# Substitutions in an antibody Fv against arsenate reductase

Target, arsenate reductase from Thermobifida halotolerans: MAEFDLLLATGMRAVARPEPSRLRLALDPAHESAARDLADRESRCCPFFTFAFTRYGGRLLVEVSVPDPRVPVLDALADRAVAVLRGASR

Starting Fv, with heavy chain (HC) and light chain (LC) each numbered sequentially: VH: QVQLLESGGGLVQPGGSLRLSCAASGFTSKYDTMSWVRQAPGKGLEWVSGIDRNGYFIYYADSVKGRFTISRDNSKNTLYLQMNSLRAEDTAVYYCARRVVFRGGNRIREYWGQGTLVTVSS VL: QSVLTQPPSASGTPGQRVTISCSGSSSNIGRYDVSWYQQLPGTAPKLLIYKNNKRPSGVPDRFSGSKSGTSASLAISGLQSEDEADYYCSAEDSSLDAHVFGGGTKLTVL

Modelled complex:
Amino acid sequence: MAEFDLLLATGMRAVARPEPSRLRLALDPAHESAARDLADRESRCCPFFTFAFTRYGGRLLVEVSVPDPRVPVLDALADRAVAVLRGASR
Amino acid sequence: QVQLLESGGGLVQPGGSLRLSCAASGFTSKYDTMSWVRQAPGKGLEWVSGIDRNGYFIYYADSVKGRFTISRDNSKNTLYLQMNSLRAEDTAVYYCARRVVFRGGNRIREYWGQGTLVTVSS
Amino acid sequence: QSVLTQPPSASGTPGQRVTISCSGSSSNIGRYDVSWYQQLPGTAPKLLIYKNNKRPSGVPDRFSGSKSGTSASLAISGLQSEDEADYYCSAEDSSLDAHVFGGGTKLTVL
Repeated sequence: MAEFDLLLATGMRAVARPEPSRLRLALDPAHESAARDLADRESRCCPFFTFAFTRYGGRLLVEVSVPDPRVPVLDALADRAVAVLRGASR
Repeated sequence: QVQLLESGGGLVQPGGSLRLSCAASGFTSKYDTMSWVRQAPGKGLEWVSGIDRNGYFIYYADSVKGRFTISRDNSKNTLYLQMNSLRAEDTAVYYCARRVVFRGGNRIREYWGQGTLVTVSS
Repeated sequence: QSVLTQPPSASGTPGQRVTISCSGSSSNIGRYDVSWYQQLPGTAPKLLIYKNNKRPSGVPDRFSGSKSGTSASLAISGLQSEDEADYYCSAEDSSLDAHVFGGGTKLTVL
């Protein structure tokens, strides 16, 4: 969870939830290597996370996926992401 | 009880423009995706465009990129599709669809309108 | 031509089990969850299956879905006359950055 706070703080611009087990984040592309590094460390700690990175329209998109039993973990992450965005927008 | 109602369809000449609306009623949700899906007469379903709750994640089918613009106004609970440079192959019933993701498990709801007909003909 | 391939038609008799296939690729079904839709004549599509094998509330359990590799299947057991409809598979596609539908299968109940 601490690694996700760091990932969210790397300039997250938007969050969406296309499915219950999938969370989509838009990050500042300047932070790609840091974000990949954080995702990689989190995957080693908590191997039920899957991270997929895509560049689209000058944006860095990160999808975080979990197996069905771990959806409550993703719920908590989604709530934190929304809270970070609301706090960052001031 | 109607949840989604499309409007704005009609007859237009090639090269013309139309703006479709989809009025949503009922509850609001933090996590929804709204989409336009079209169906030409006697043909299958074709996904056209999608937009997330806050309007940041926007996607288009290749067949409409550069000509169509999706948007939403959450204060009016309304989805829009601005269609420019219309072609005969854009003739279809246009459906509005909404997928809502609920917290607490693998739960979703998906709602569809009844569609609005767009005819592009000279 | 559809990115996802379905047989154009299928048939069965009441009480039988029918399956409808959906063939895709690594950029769509191989990577993302599959949904299935039912479209009765003259009506809007209705979601039958999401996340490969989950049924929304109100969909009978005689409808089931599965996915293997780059292919998906919809099964309808205990076939009934009201199941006569068009059926579509759907998934995201990473190479198109879009959602795609299969070409549809017209199911006839004999």

All structures and binding effects described here came from computational prediction, not laboratory measurement.

## HC Asn106Leu

HC Asn106Leu was predicted to roughly preserve affinity compared with the starting template. Both side chains rested against target Asp68, and an acidic neighbour probably had little to offer a hydrophobic leucine. The template kept its asparagine.

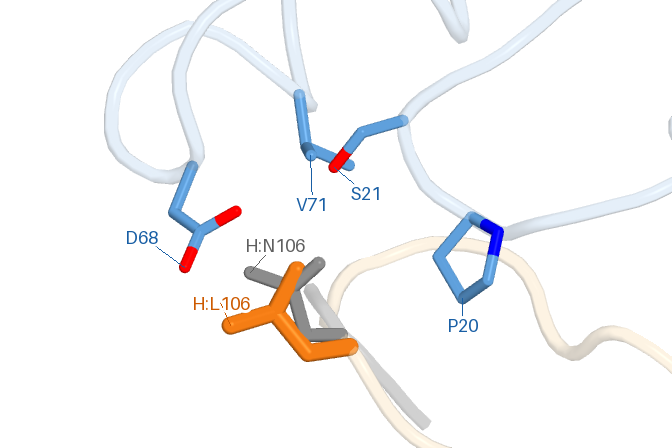
HC Asn106Leu near target Asp68 and Val71, with the old side chain gray, the new one orange and target residues blue. In every panel, a dashed line is a polar contact in that particular model; only those that persist from model to model count as bonds in the text.

## HC Phe57Gly + LC Arg31Ser

With HC Phe57Gly + LC Arg31Ser, the modelled binder held the target far less firmly, and the pair was dropped. HC Phe57 had covered a largely hydrophobic patch on the target's strands: Ala14, Val15, Ala16, Arg24, Leu25, Ala26 and Leu61. LC Arg31 had only grazed target Ala52. The candidate could not be placed reliably, so the missing ring is the likelier cause but an unproven one.

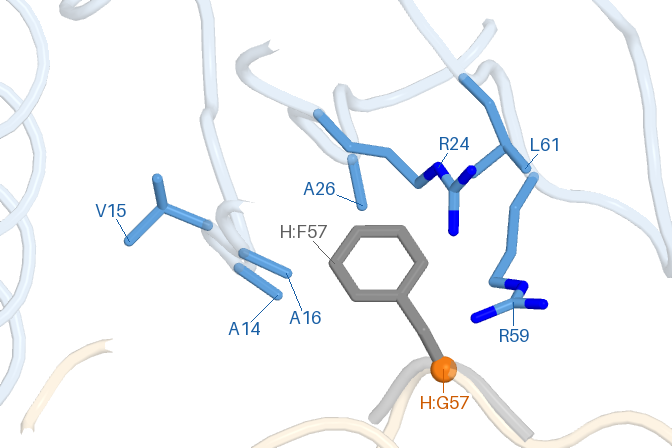
HC Phe57Gly laid onto the template's pose, near target Ala14, Ala16, Arg24 and Leu61.

## HC Arg103Tyr + LC Asp97His

HC Arg103Tyr + LC Asp97His came out as affinity-enhancing in the prediction and became the template. HC Arg103 had touched target Asp75 and formed a salt bridge with target Asp79. Tyrosine lay against both helix residues and hydrogen-bonded to Asp79, perhaps trading an exposed charge pair for a closer fit. LC His97 met target Tyr56 as the aspartate had, and either substitution could have supplied the gain.

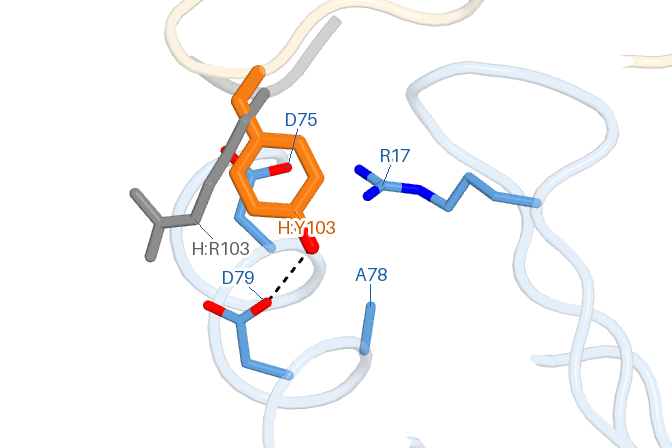
HC Arg103Tyr beside target Asp75 and Asp79.

## HC Tyr31Phe

When introduced into the template, HC Tyr31Phe improved predicted binding, and it was carried forward. Tyrosine had leaned on target Arg17, whereas phenylalanine also reached target Val15, Ala16 and Ala78. Removing the hydroxyl presumably let the ring settle into this mostly nonpolar spot between strand and helix.

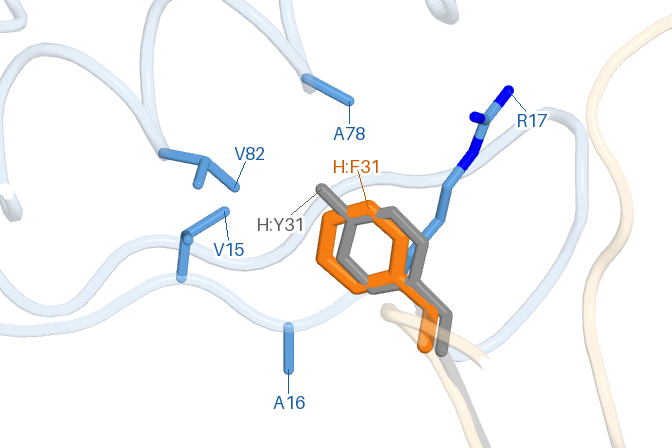
HC Tyr31Phe among target Val15, Ala16, Arg17 and Ala78.

## HC Asn106Gly + HC Ile108Val

If I had to sum up the prediction for HC Asn106Gly + HC Ile108Val in a word, it'd be neutral. Glycine gave up the contact with target Asp68 and only brushed target Pro20 and Val71, while valine still met Pro20 as isoleucine had. Neither position seemed to need its full side chain, but the template stayed unchanged.

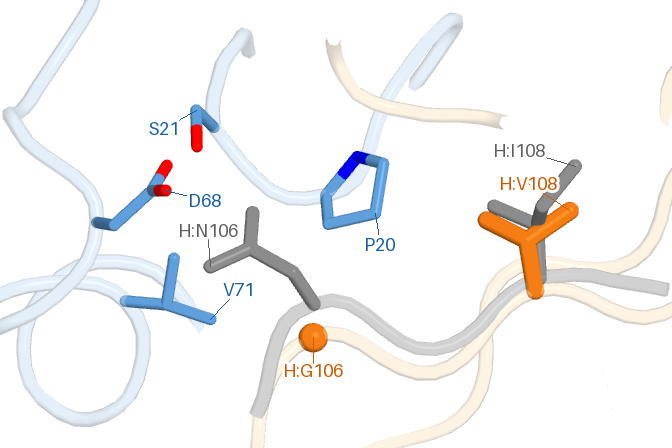
HC Asn106Gly + HC Ile108Val near target Pro20, Asp68 and Val71.

## HC Tyr103Lys

As a result of HC Tyr103Lys, predicted affinity fell, so tyrosine stayed. Lysine touched target Asp75 and made a salt bridge with target Asp79, much like the original arginine, but lost the ring's packing against Asp79. This suggests that a broad face mattered more than complementary charge on this acidic helix.

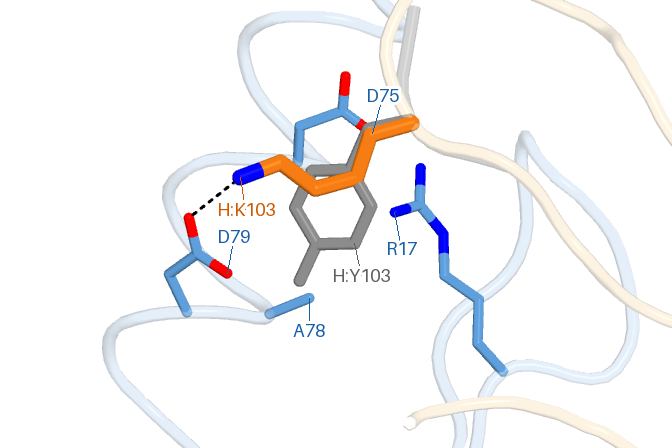
HC Tyr103Lys beside target Asp75 and Asp79.

## HC Phe31Ser + LC Arg31Trp + LC His97Met

HC Phe31Ser + LC Arg31Trp + LC His97Met was predicted to reduce affinity relative to the template and was set aside. Serine vacated the phenylalanine's niche, barely reaching target Arg17. LC Arg31 had hydrogen-bonded to target Thr54 in this template, whereas tryptophan lay on target Thr50 and Ala52. Methionine kept the contact with target Tyr56. Either the lost ring or the lost hydrogen bond could explain the decline.

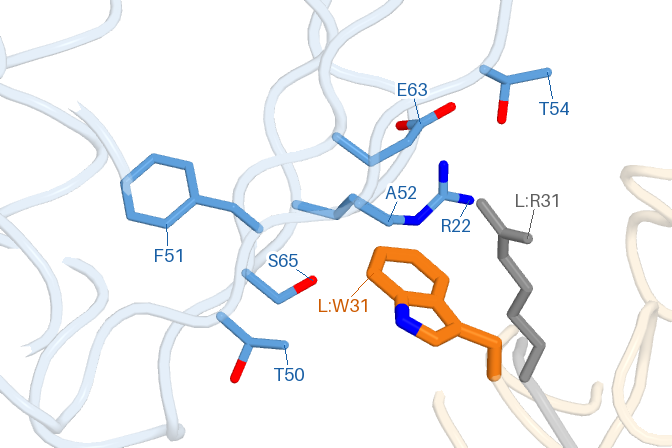
LC Arg31Trp near target Thr50, Ala52 and Thr54.

## HC Phe31Gln + HC Gly104Tyr + LC His97Leu

With HC Phe31Gln + HC Gly104Tyr + LC His97Leu, the binder's predicted hold was much weaker, and none was kept. Polar glutamine only skimmed target Ala16 and Arg17. HC Gly104 had made a backbone hydrogen bond to target Asp75, which tyrosine exchanged for packing and a hydrogen bond at target Asp79. Leucine still touched target Tyr56. The emptied niche and the disturbed loop were both plausible costs.

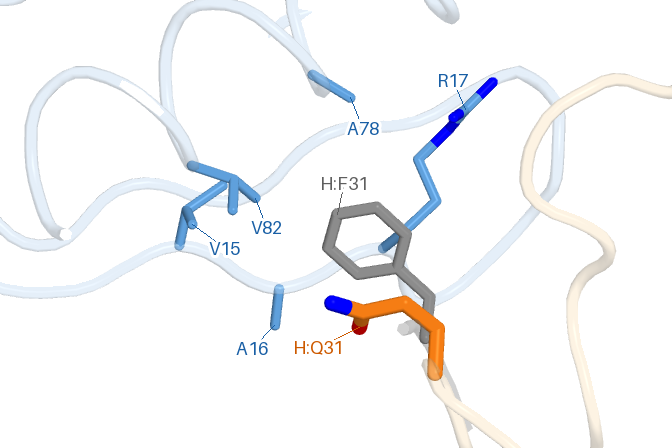
HC Phe31Gln near target Val15, Ala16, Arg17 and Ala78.

## HC Phe57Tyr + HC Ile108Val + LC Tyr32Lys

HC Phe57Tyr + HC Ile108Val + LC Tyr32Lys was modelled as strongly affinity-lowering and was discarded. No trustworthy pose emerged, so only the old contacts offer clues. HC Ile108Val, by target Pro20, had been tolerated in an earlier pair. That points toward the hydroxyl added over the hydrophobic patch, or the loss of LC Tyr32, which had lain against target Arg22 and hydrogen-bonded to target Glu63.

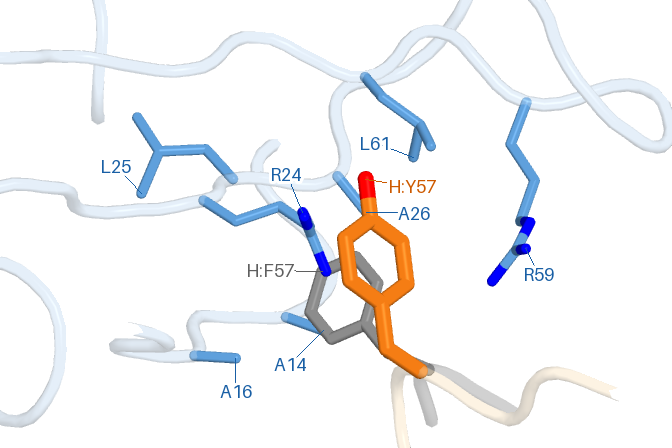
HC Phe57Tyr superimposed on the template's pose, near target Ala14, Arg24, Ala26 and Leu61.

## HC Phe57Asp

On its own, HC Phe57Asp impaired predicted binding, and phenylalanine was retained. Aspartate formed salt bridges with target Arg24 and Arg59, but of the ring's broad packing only the contact with target Ala16 survived. Pairing with the bordering arginines apparently could not make up for uncovering the nonpolar surface.

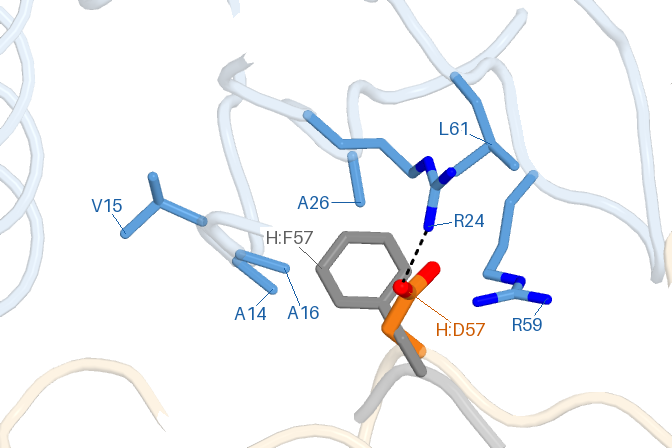
HC Phe57Asp near target Ala16, Arg24 and Arg59.

## HC Phe31Tyr + LC Arg31Asn

My short verdict on the prediction for HC Phe31Tyr + LC Arg31Asn would be much worse, and the template stood. The restored tyrosine touched target Ala16 and Arg17 but not Val15 or Ala78, consistent with the earlier single substitution. Asparagine lost the arginine's hydrogen bond to target Thr54 and found no stable partner. LC Tyr32 also lost its bond to target Glu63, so both chains may have contributed.

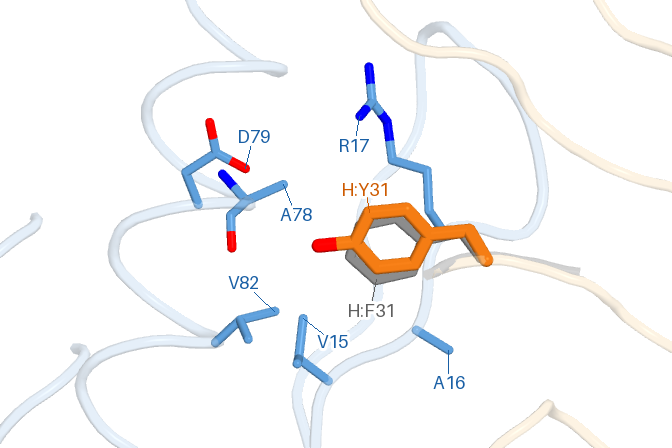
HC Phe31Tyr among target Val15, Ala16, Arg17 and Ala78.

## HC Phe57His

HC Phe57His brought a large loss of computed affinity and was not adopted. Histidine still met target Ala14, Val15, Ala16 and Arg24, but no longer Leu25, Ala26 or Leu61. The bond from LC Tyr32 to target Glu63 disappeared too. A smaller, polar ring seemed a poor cover for this patch, though the contacts do not explain why it fared worse than aspartate.

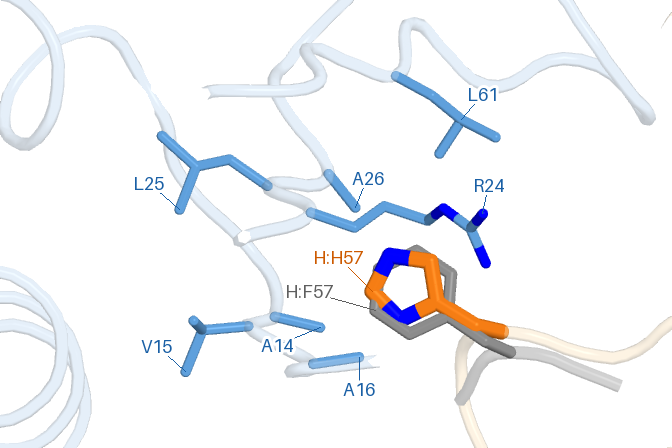
HC Phe57His over target Ala14, Arg24, Ala26 and Leu61.

## HC Arg99Gln + HC Tyr103Ser

Compared with the template, HC Arg99Gln + HC Tyr103Ser was expected to reduce affinity, so it went no further. Uncharged glutamine lost the salt bridge to target Glu19 and made only glancing contact with target Pro18. Serine hardly reached target Asp75 and gave up tyrosine's hold on target Asp79. The two costs could not be separated.

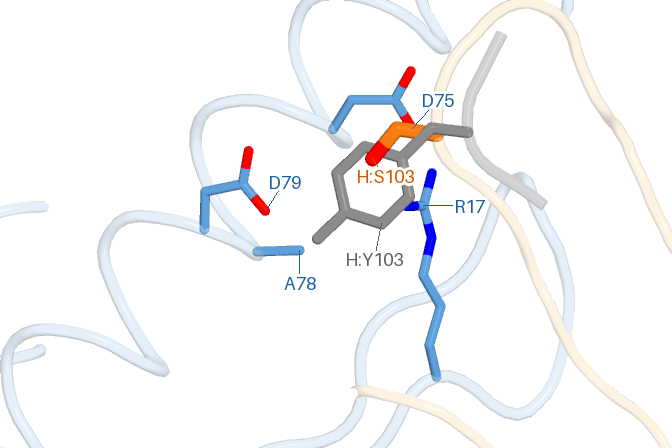
HC Tyr103Ser beside target Asp75 and Asp79.

## HC Phe57Trp

With HC Phe57Trp, the binder held the target less firmly in the prediction, and the template was unchanged. Tryptophan touched the same target residues as phenylalanine, so the contacts do not account for the drop. The larger ring may simply have fitted less comfortably.

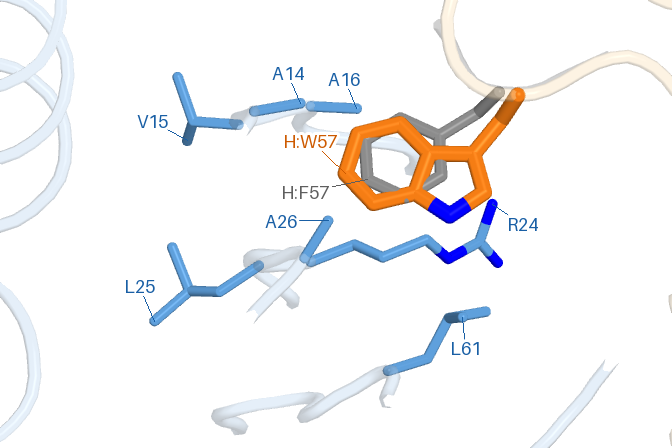
HC Phe57Trp over target Ala14, Val15, Arg24 and Leu61.

## HC Asp52Ile + HC Phe57Ile + HC Arg99Lys

HC Asp52Ile + HC Phe57Ile + HC Arg99Lys was computed to be affinity-lowering and was rejected. HC Ile52 touched target Ala16 as aspartate had. HC Lys99 kept the salt bridge to target Glu19 and added a hydrogen bond to the backbone of target Pro18. HC Ile57, however, covered only target Ala26 and Leu61, making it the likeliest culprit. Elsewhere, new hydrogen bonds formed, but HC Lys30 lost a salt bridge to target Asp79.

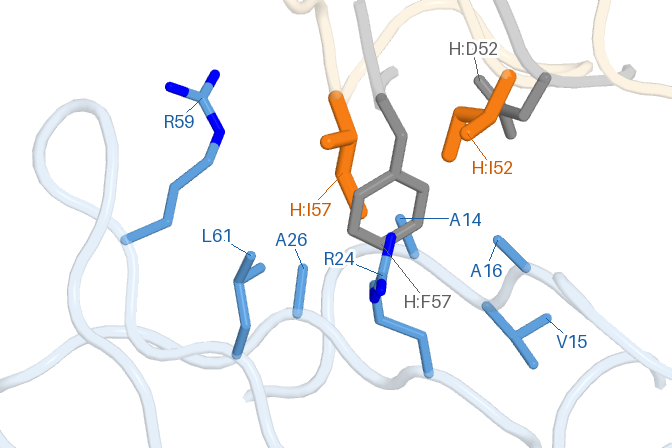
HC Phe57Ile + HC Asp52Ile near target Ala16, Ala26 and Leu61.

## HC Val101Leu + HC Arg107Lys + LC Tyr32Leu

Introduced together, HC Val101Leu + HC Arg107Lys + LC Tyr32Leu impaired modelled binding and were not kept. HC Leu101 met target Arg17, Glu19 and Pro20 just as valine had, and HC Lys107 stayed as marginal to Pro20 as the arginine. LC Leu32 still touched target Arg22 but lost tyrosine's packing and hydrogen bond with target Glu63, the most visible reason for the decline.

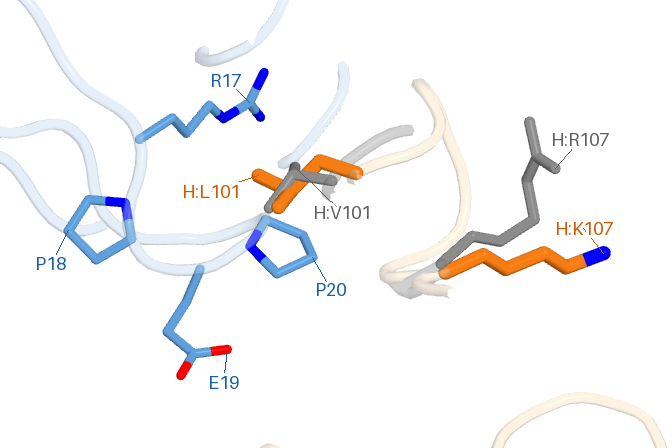
HC Val101Leu + HC Arg107Lys by the target loop from Arg17 to Pro20.

## HC Tyr56Gln + HC Tyr59Asn + HC Val101Ile

In a word, the prediction for HC Tyr56Gln + HC Tyr59Asn + HC Val101Ile was better, and this candidate became the template. HC Gln56 kept the backbone hydrogen bond to target Arg59 and the contact with target Ala14, but shed packing against target Arg13, Ala26 and Arg59. HC Asn59 largely withdrew from target Tyr56. HC Ile101 met the same loop residues as valine, perhaps more snugly. HC Phe31 also reached target Val82, but it had done so in weaker candidates too, so the contacts leave the gain unexplained.

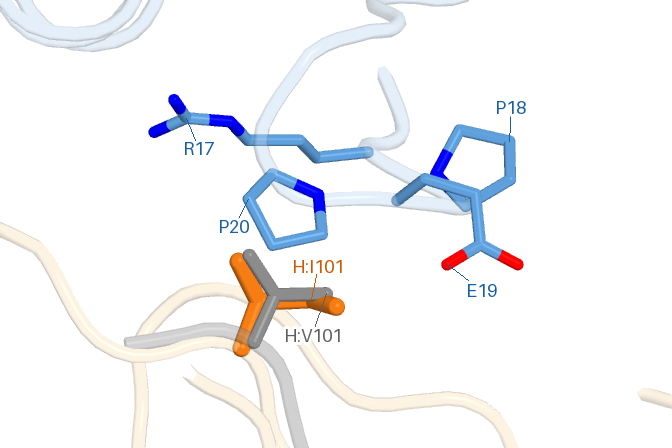
HC Val101Ile against target Arg17, Glu19 and Pro20.

## HC Tyr103Phe + LC Lys54Tyr

As a result of HC Tyr103Phe + LC Lys54Tyr, predicted affinity was neither clearly gained nor lost, so the template stayed. Phenylalanine still lay on target Asp75 and Asp79 without the hydrogen bond. LC Tyr54 replaced a salt bridge to target Asp68 with packing and a hydrogen bond. Unless the effects cancelled, the ring at HC 103 mattered more than its hydroxyl.

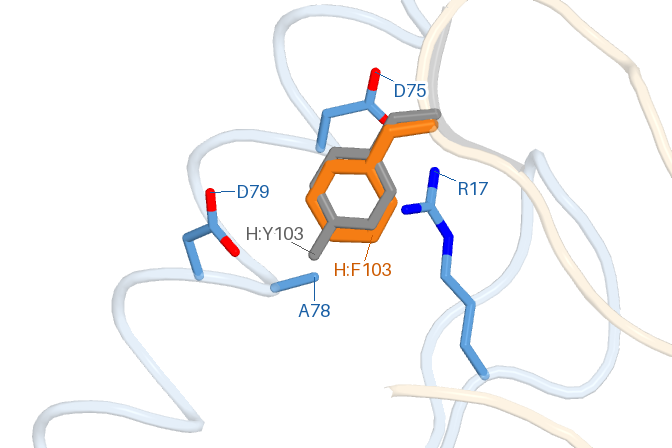
HC Tyr103Phe beside target Asp75 and Asp79.

## The best design and what the predictions favor

The best design carried HC Tyr31Phe + HC Tyr56Gln + HC Tyr59Asn + HC Val101Ile + HC Arg103Tyr + LC Asp97His. It had a confidently modelled interface and was predicted to bind far better than the starting Fv.

Its sequence: VH: QVQLLESGGGLVQPGGSLRLSCAASGFTSKFDTMSWVRQAPGKGLEWVSGIDRNGQFINYADSVKGRFTISRDNSKNTLYLQMNSLRAEDTAVYYCARRVIFYGGNRIREYWGQGTLVTVSS VL: QSVLTQPPSASGTPGQRVTISCSGSSSNIGRYDVSWYQQLPGTAPKLLIYKNNKRPSGVPDRFSGSKSGTSASLAISGLQSEDEADYYCSAEDSSLHAHVFGGGTKLTVL

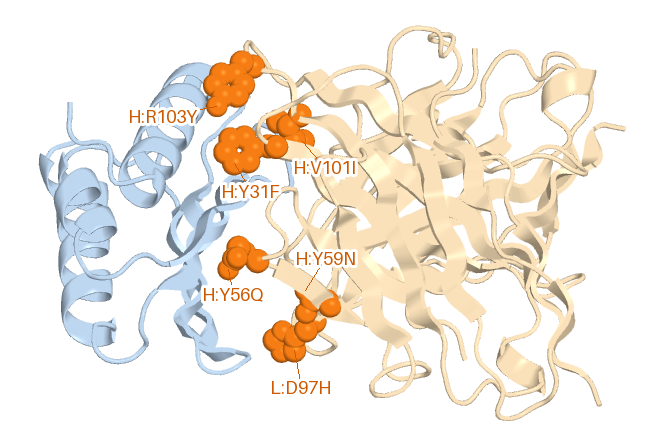
The final complex, with the target pale blue, the binder pale orange and side chains that differ from the start as orange spheres.

The predictions most clearly favor phenylalanine at HC 57, over the target's strand patch, and at HC 31, between its strand and helix. At HC 103 they favor an aromatic ring against target Asp75 and Asp79.

The supporting positions were changed only in combinations, so the evidence there is softer. It favors a positive charge at HC 99 for target Glu19, a β-branched hydrophobic residue at HC 101, glycine at HC 104, and the hydrogen bond from LC Tyr32 to target Glu63. HC 56, 59, 106 and 108 appeared more forgiving. The salt bridges from LC Glu92 to target Arg22 and Arg24, and from LC Lys51 to target Asp68, were never tested.

The predictions argue against small or polar side chains at HC 31 and HC 57, against a bulkier ring at HC 57, and against trading aromatic packing for a salt bridge just because a charged target residue is nearby.